Swaps in a minibinder against MutT

The target was the DNA mismatch repair protein MutT from Actinomycetes.

Target sequence: MQAAGCVLWRRSPVDGGLEVCLVHRPKYDDWSHPKGKLKHGEEPTAGALREVAEETGYRAVLGPELSSVSYYAGGRPKRVRYWAAEAGPGGFAPNDEVDRILWLPPVAARARLTQVRDRDLVDELTAD

Starting minibinder sequence: MESEKERQLRVLREIYREFREEFMELFREAAKKGASEEIVDAAYELYDEIREEFIKVHRAIKQ

The two are predicted to dock like this:
């Protein structure tokens, strides 16, 4: 099963500080990076940007690919490929998958992410 | 020469940074005290609401 997502970031309009967008999924009561399953035949980069738009309401400019994240769900291996992505225009409205988002400085984003495996992606964003 | 608008934007940035630092400390303290998810969630929601208000003020000063 293949999925794609983004570490969605921006510079605060107030002070230029780096902020990372996290999404909350009420079904799992978790905080994660925006991501989802690829559609049949969908290019992973297109899927990553589509999931960002669907879940957060933001358009984004894709940057470099980051480490992929692998885990088991329902007894099956899952792999999520991630890209850094700079947020462009948009605005969040609650939807079927995501009811809330947060824009957080990296340290807070790292701490708020439910899964340890998602936290290292924030470190990759800030390494450069 | 800094205009009054530029001075207000600078003051806003300074206050915003203080707000951010205080909340980062609050988040760390909540974790240290073993705060429940309800308390932590409330703290993050308040942070996000205040962050949005500062963005609105920034826009108003710039316009």
């Amino acid at each position: 099963m293949q999925a794609a997502g983004c570490v969605l970031w921006r510079r605060s309009p107030v002070d230029g500080g780096l902020e990372v967008c996290l999404v909350h999924r009420p079904k799992y009561d978790d905080w994660s990076h925006p991501k989802g399953k690829l559609k049949h035949g969908e290019e992973p980069t297109a899927g990553a940007l589509r999931e960002v738009a669907e879940e957060t309401g933001y358009r984004a400019v894709l940057g470099p690919e980051l480490s992929s994240v692998s885990y088991y769900a329902g007894g099956r291996p899952k792999r999520v490929r991630y890209w850094a992505a700079e947020a462009g225009p948009g605005g969040f409205a609650p939807n079927d998958e995501v009811d809330r988002i947060l824009w957080l400085p990296p340290v807070a984003a790292r701490a708020r992410l439910t899964q340890v495996r998602d936290r290292d992606l924030v470190d990759e964003l800030t390494a450069d | 020469m800094e205009s009054e608008k530029e001075r207000q934007l600078r003051v806003l940035r300074e206050i915003y940074r203080e707000f951010r630092e205080e909340f980062m400390e609050l988040f760390r303290e909540a974790a240290k005290k073993g705060a429940s998810e309800e308390i932590v969630d409330a703290a993050y929601e308040l942070y996000d609401e205040i962050r949005e208000e500062f963005i609105k003020v920034h826009r108003a000063i710039k316009q």

All structures and outcomes here were predicted by computer, and none was measured in an experiment.

Round 1 made the swaps R17K and M24K in the binder's first helix. R17 had grazed the target's D15, and M24 had rested against the target's P105 and A108. The modelled interaction got much weaker. K17 still grazed D15, while K24 kept P105 but lost A108, whose backbone gained a hydrogen bond from binder Y44. A charge at position 24 may suit this nonpolar patch poorly, though the swaps were not separated.

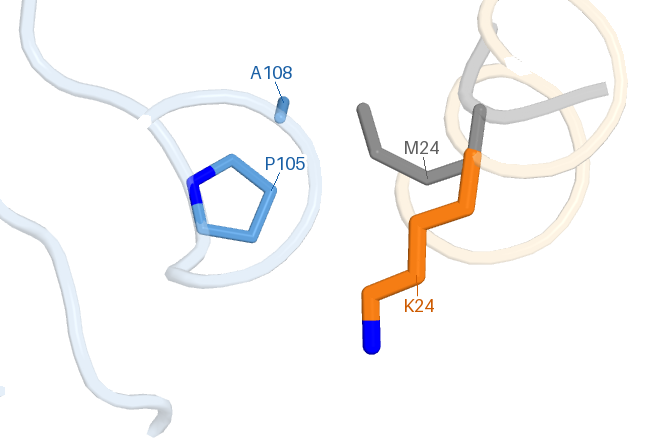
M24K beside target P105 and A108, with the old side chain in gray, the new one in orange and target residues in blue. Only one of the repeated predictions is pictured each time, with dashes for its possible hydrogen bonds; a bond that most other predictions lack is treated as absent in the text.

Round 2 returned to the starting design with L12F and E45W. L12 had lain against target V14, and E45, in the second helix, had only just reached target R100. The predicted effect was negative. F12 kept the V14 contact and W45 settled against R100, so the contacts do not explain the decline.

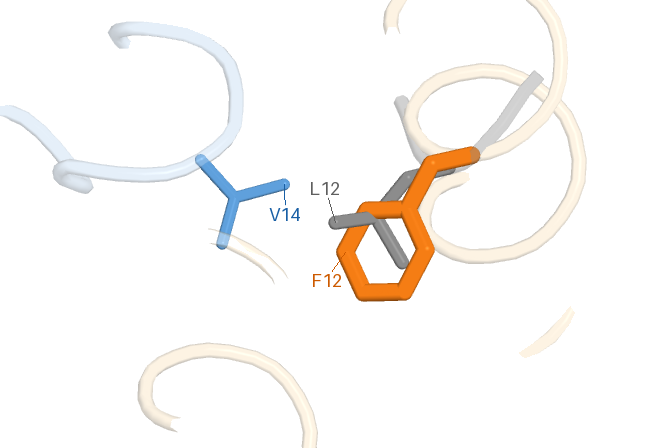
L12F next to target V14.

Round 3 paired R17I, at the edge of target D15, with F27R, which replaced a ring resting on target A108. This variant was predicted to bind worse than the start. I17 leaned on D15 and R27 on A108. Binder M24 also reached target V107, and binder Y44 and D48 gained hydrogen bonds to the target backbone at A108 and W103. Placing a nonpolar group by an acid and a charge by an alanine may have outweighed those additions.

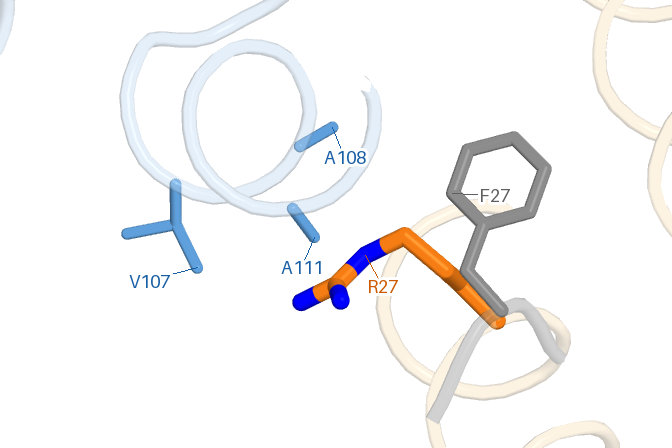
F27R with target V107, A108 and A111.

Round 4 tried R51A and F54Y. R51 had lain against target W103, close to the like charge of target R10, and F54 had brushed target V14. Predicted binding was far worse. The binder could not be placed reliably, leaving no new contacts to read. Arginine's long side chain may have contributed more against W103 than its charge cost near R10.

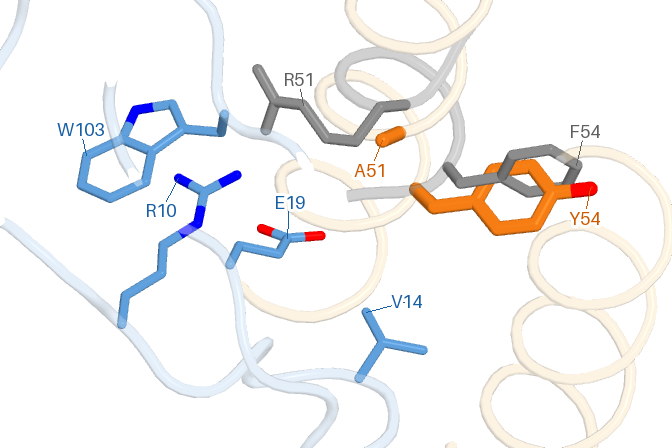
R51A and F54Y among target R10, V14, E19 and W103.

Round 5 combined R17H, E37H, E45D and D48V. E37 had formed a salt bridge with target R112, D48 had sat against target L102, and R17 and E45 had skimmed target D15 and R100. The predicted effect was strongly negative, and no dependable binding arrangement emerged. Removing two acids from a helix facing target arginines was a plausible cause, but no single swap could be blamed.

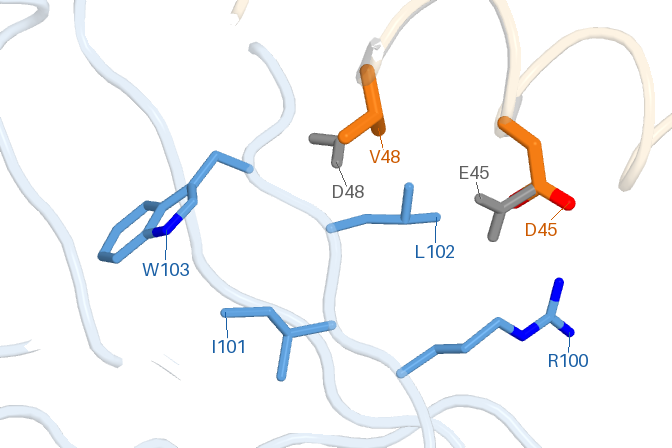
D48V and E45D, laid onto the earlier design's pose, with target R100, I101, L102 and W103.

In round 6 the swaps were Y47L and R51E. Y47 had covered target L104 and P105, while R51 had met target W103 near R10. The modelled interaction became far weaker, with the binder's position uncertain. An acid might have been expected to suit R10, but any such benefit was perhaps outweighed by losing the tyrosine ring or the arginine's contact with W103.

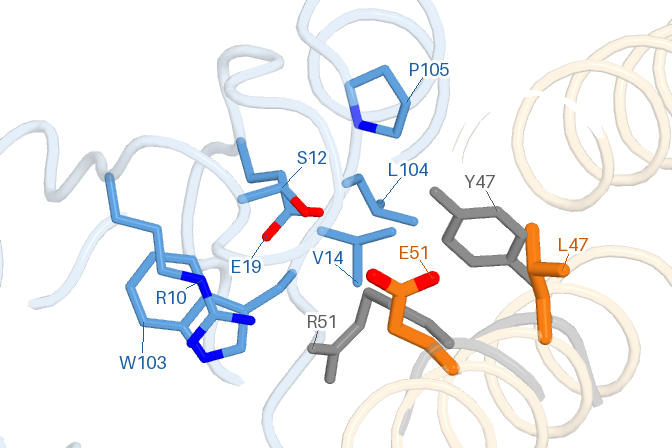
R51E and Y47L, laid onto the earlier design's pose, near target R10, E19, W103, L104 and P105.

Round 7 brought in F27Y, E37D, Y44Q and F54L. Y44 had spanned target L102, L104 and R112, and E37 had paired with that same arginine. F27 had touched target A108, and F54 had lightly met target V14. The design was predicted to bind much worse, and its contacts could not be trusted. Glutamine lacks the broad ring that covered the two leucines, which may have been part of the loss.

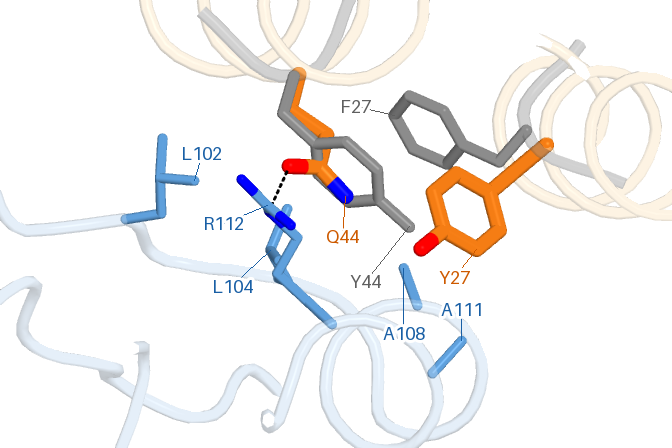
Y44Q and F27Y with target L102, L104, A108, A111 and R112.

Round 8 changed two binder tyrosines through Y16W and Y47E. Y16 had rested on target V14 and D15 and hydrogen bonded to target E19, and Y47 had lain over target L104 and P105. The modelled interaction weakened sharply, without a reliable placement. Tryptophan may have been too bulky beside the target loop, or glutamate a poor partner for leucine and proline.

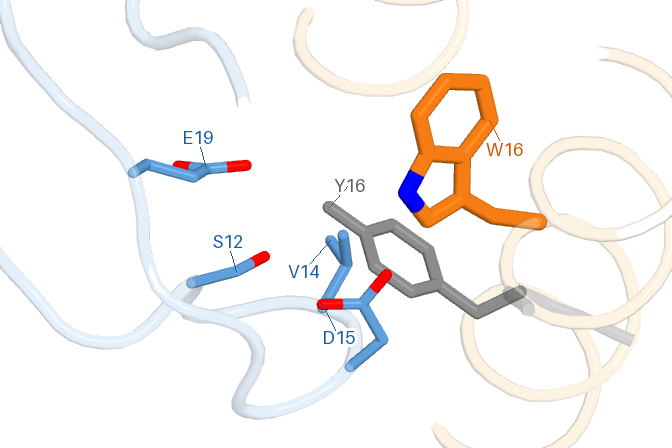
Y16W beside target S12, V14, D15 and E19.

Round 9 made E37L and V40I near target R112, which E37 had held in a salt bridge and V40 had just reached. The predicted effect was large and negative. L37 had no lasting contact with the target, and I40 remained at the fringe of R112. The lost charge pair was the likeliest reason, although V40I could have contributed.

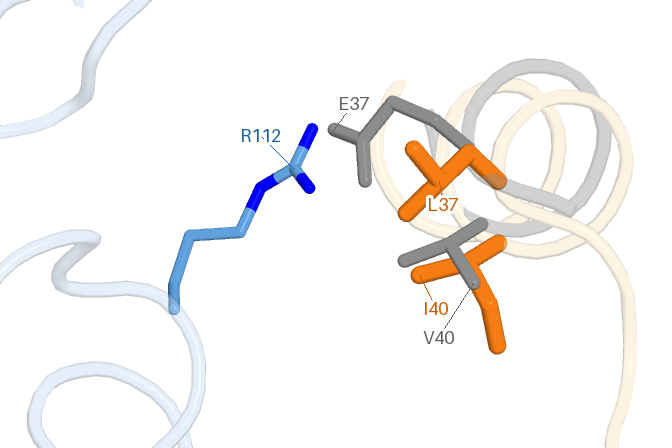
E37L and V40I near target R112.

Round 10 applied R17S, V40T, E45D and R51Y. The first three positions had made only glancing contact with target D15, R112 and R100, respectively, whereas R51 had pressed against target W103. The variant was predicted to bind far worse, and its location on the target was unresolved. Tyrosine may have been no substitute for arginine at 51, but the accompanying swaps clouded that reading.

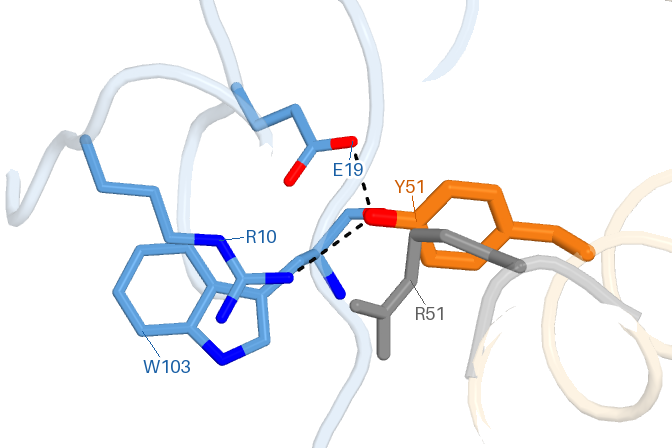
R51Y with target R10, E19 and W103.

Round 11 introduced Y16Q and Y44R. Y16 had contacted target V14, D15 and E19, and Y44 had contacted target L102, L104 and R112. A much weaker modelled interaction followed, so the start remained the best design so far. No trustworthy arrangement was found. Both swaps removed aromatic surface, and R44 may also have been repelled by R112.

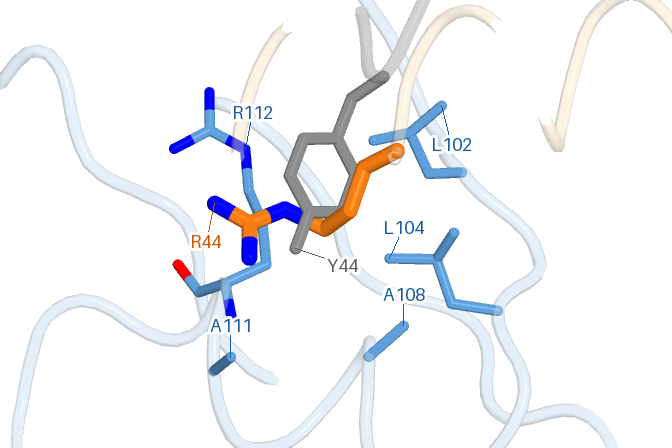
Y44R among target L102, L104, A108, A111 and R112.

Round 12 made R20K and E45D. R20 had formed a salt bridge with target D15 and leaned on target P105, while E45 had scarcely reached target R100. The modelled interaction got stronger, and this became the best design so far. K20 kept the bridge but let go of P105, D45 formed a salt bridge with R100, and binder R17 settled against D15 and hydrogen bonded to its backbone. The shorter acid may have lined up better with R100. E45D had also appeared in the unfavorable rounds 5 and 10, however, and was never tried alone.

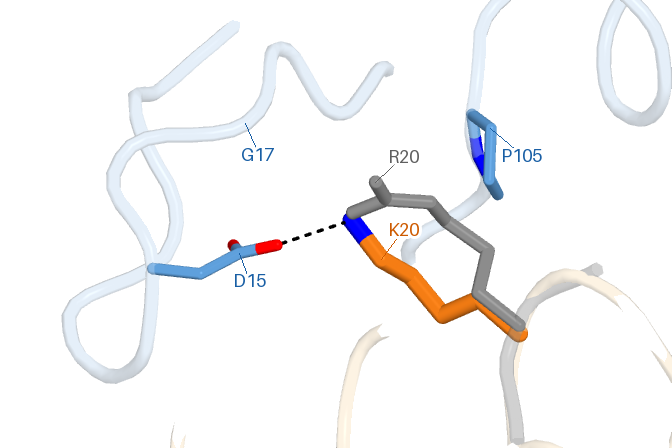
R20K beside target D15, G17 and P105.

Round 13 added E37Y and R51L to that new design. E37 had been paired with target R112, and R51 had lain on target W103 near R10. The predicted effect was strongly negative. Y37 made no stable contact, and L51 only skimmed target R10, E19 and W103. Binder R17 lost its hydrogen bond to the target's D15 backbone, and binder D41 lost its bridge to target R100. As in earlier rounds, the glutamate at 37 and arginine at 51 seemed hard to replace, probably because of the contacts they supplied.

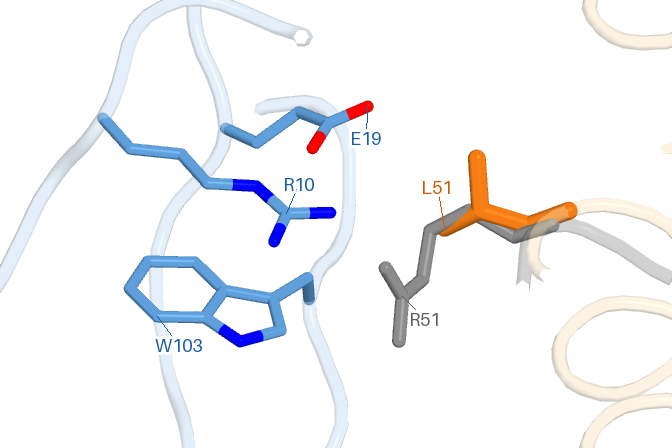
R51L with target R10, E19 and W103.

Round 14 put methionines in the first helix with L12M and R13M. L12 had sat against target V14, and R13 against target D15. The variant was predicted to bind much worse than the round 12 design and could not be positioned with confidence. Losing a positive charge near D15, or leucine's branched shape against V14, might account for this.

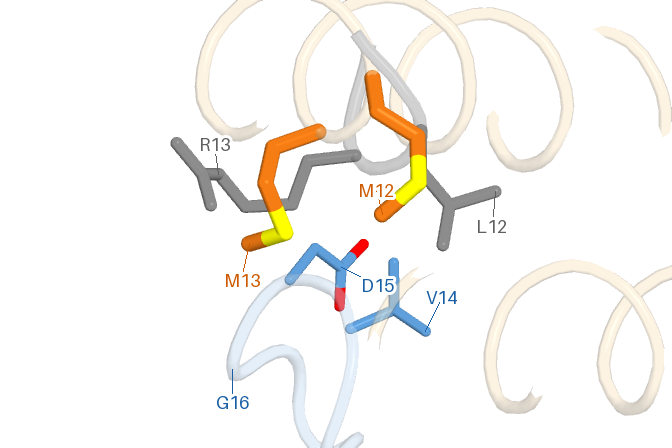
R13M and L12M beside target V14, D15 and G16.

Round 15 made Y16F and R17Q, again on the round 12 design. Y16 had touched target V14 and D15 and hydrogen bonded to target E19. R17 had lain against D15, with a salt bridge and a hydrogen bond to its backbone. The predicted effect was positive, and both swaps were carried forward. F16 kept V14 and D15 without the bond to E19, and Q17 only brushed D15. The lost polar contacts do not explain the gain, but they suggest that the ring at 16 mattered more than its hydroxyl.

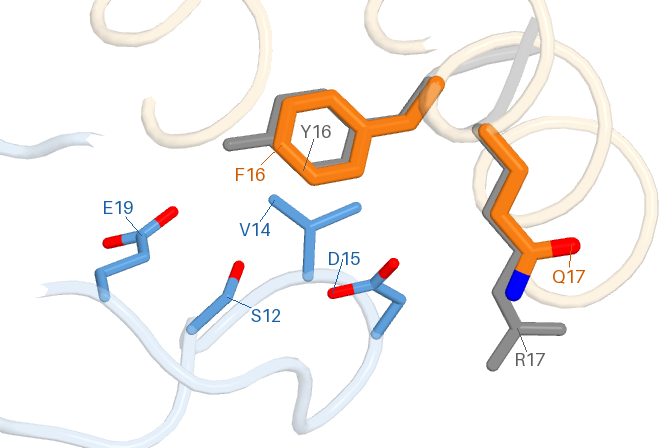
Y16F and R17Q with target S12, V14, D15 and E19.

Round 16 combined I15S, M24V, A31E and K62L. Of the old binder residues, only M24 had made sustained contact, with target P105 and A108. The variant was predicted to bind better than the best design so far, and all four swaps were kept. V24 lightly touched target P105, V107 and A108, E31 just reached target A111, and binder Q17 settled against target D15. S15 and L62 had no lasting contacts. No clear cause of the gain stood out, though close packing at 24 appeared dispensable, pointing to lysine's charge as a possible problem in round 1.

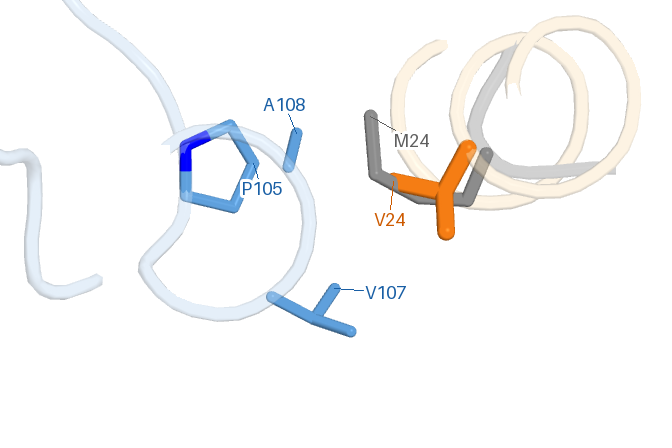
M24V near target P105, V107 and A108.

The round 16 design was the best overall and was predicted to bind far better than the start, with a confidently modelled interface. It carried I15S, Y16F, R17Q, R20K, M24V, A31E, E45D and K62L.

Final sequence: MESEKERQLRVLRESFQEFKEEFVELFREAEKKGASEEIVDAAYDLYDEIREEFIKVHRAILQ

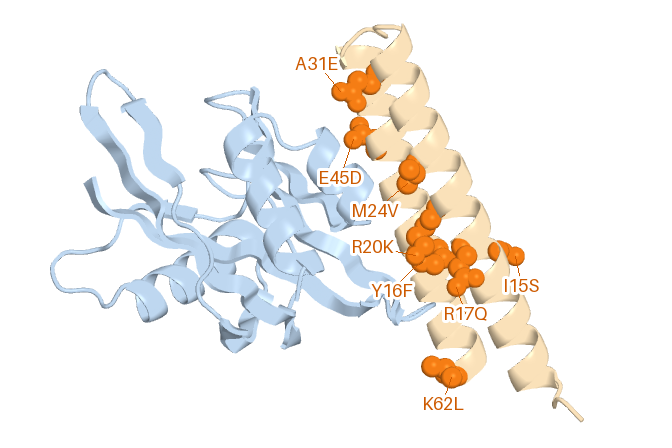
The whole final complex, with the target in pale blue, the binder in pale orange and side chains that differ from the start as orange spheres.

Because swaps always came in groups, the preferences at single positions are inferences. Around the target's P13, V14 and D15 loop, the predictions favored nonpolar cover from binder L12, F16 and I55, a hydrogen bond to the backbone from binder H58, and positive side chains at binder 13 and 20 near D15. Across target L102, L104, P105 and A108, they favored the binder's aromatic Y44, Y47 and F27, with binder D48 retained beside L102. They also favored acids at binder 37, 41 and 45 on the side facing target R112 and R100, and arginine at binder 51 against target W103 despite the nearby R10.

The predictions went against designs that replaced the binder's interface rings with charged or small polar side chains, enlarged positions 12, 16 or 45 with bigger aromatics, or put lysine at 24. Every variant that replaced binder E37 or R51 was predicted to bind far worse, so both are worth keeping, even though the E37 salt bridge was absent from the final model.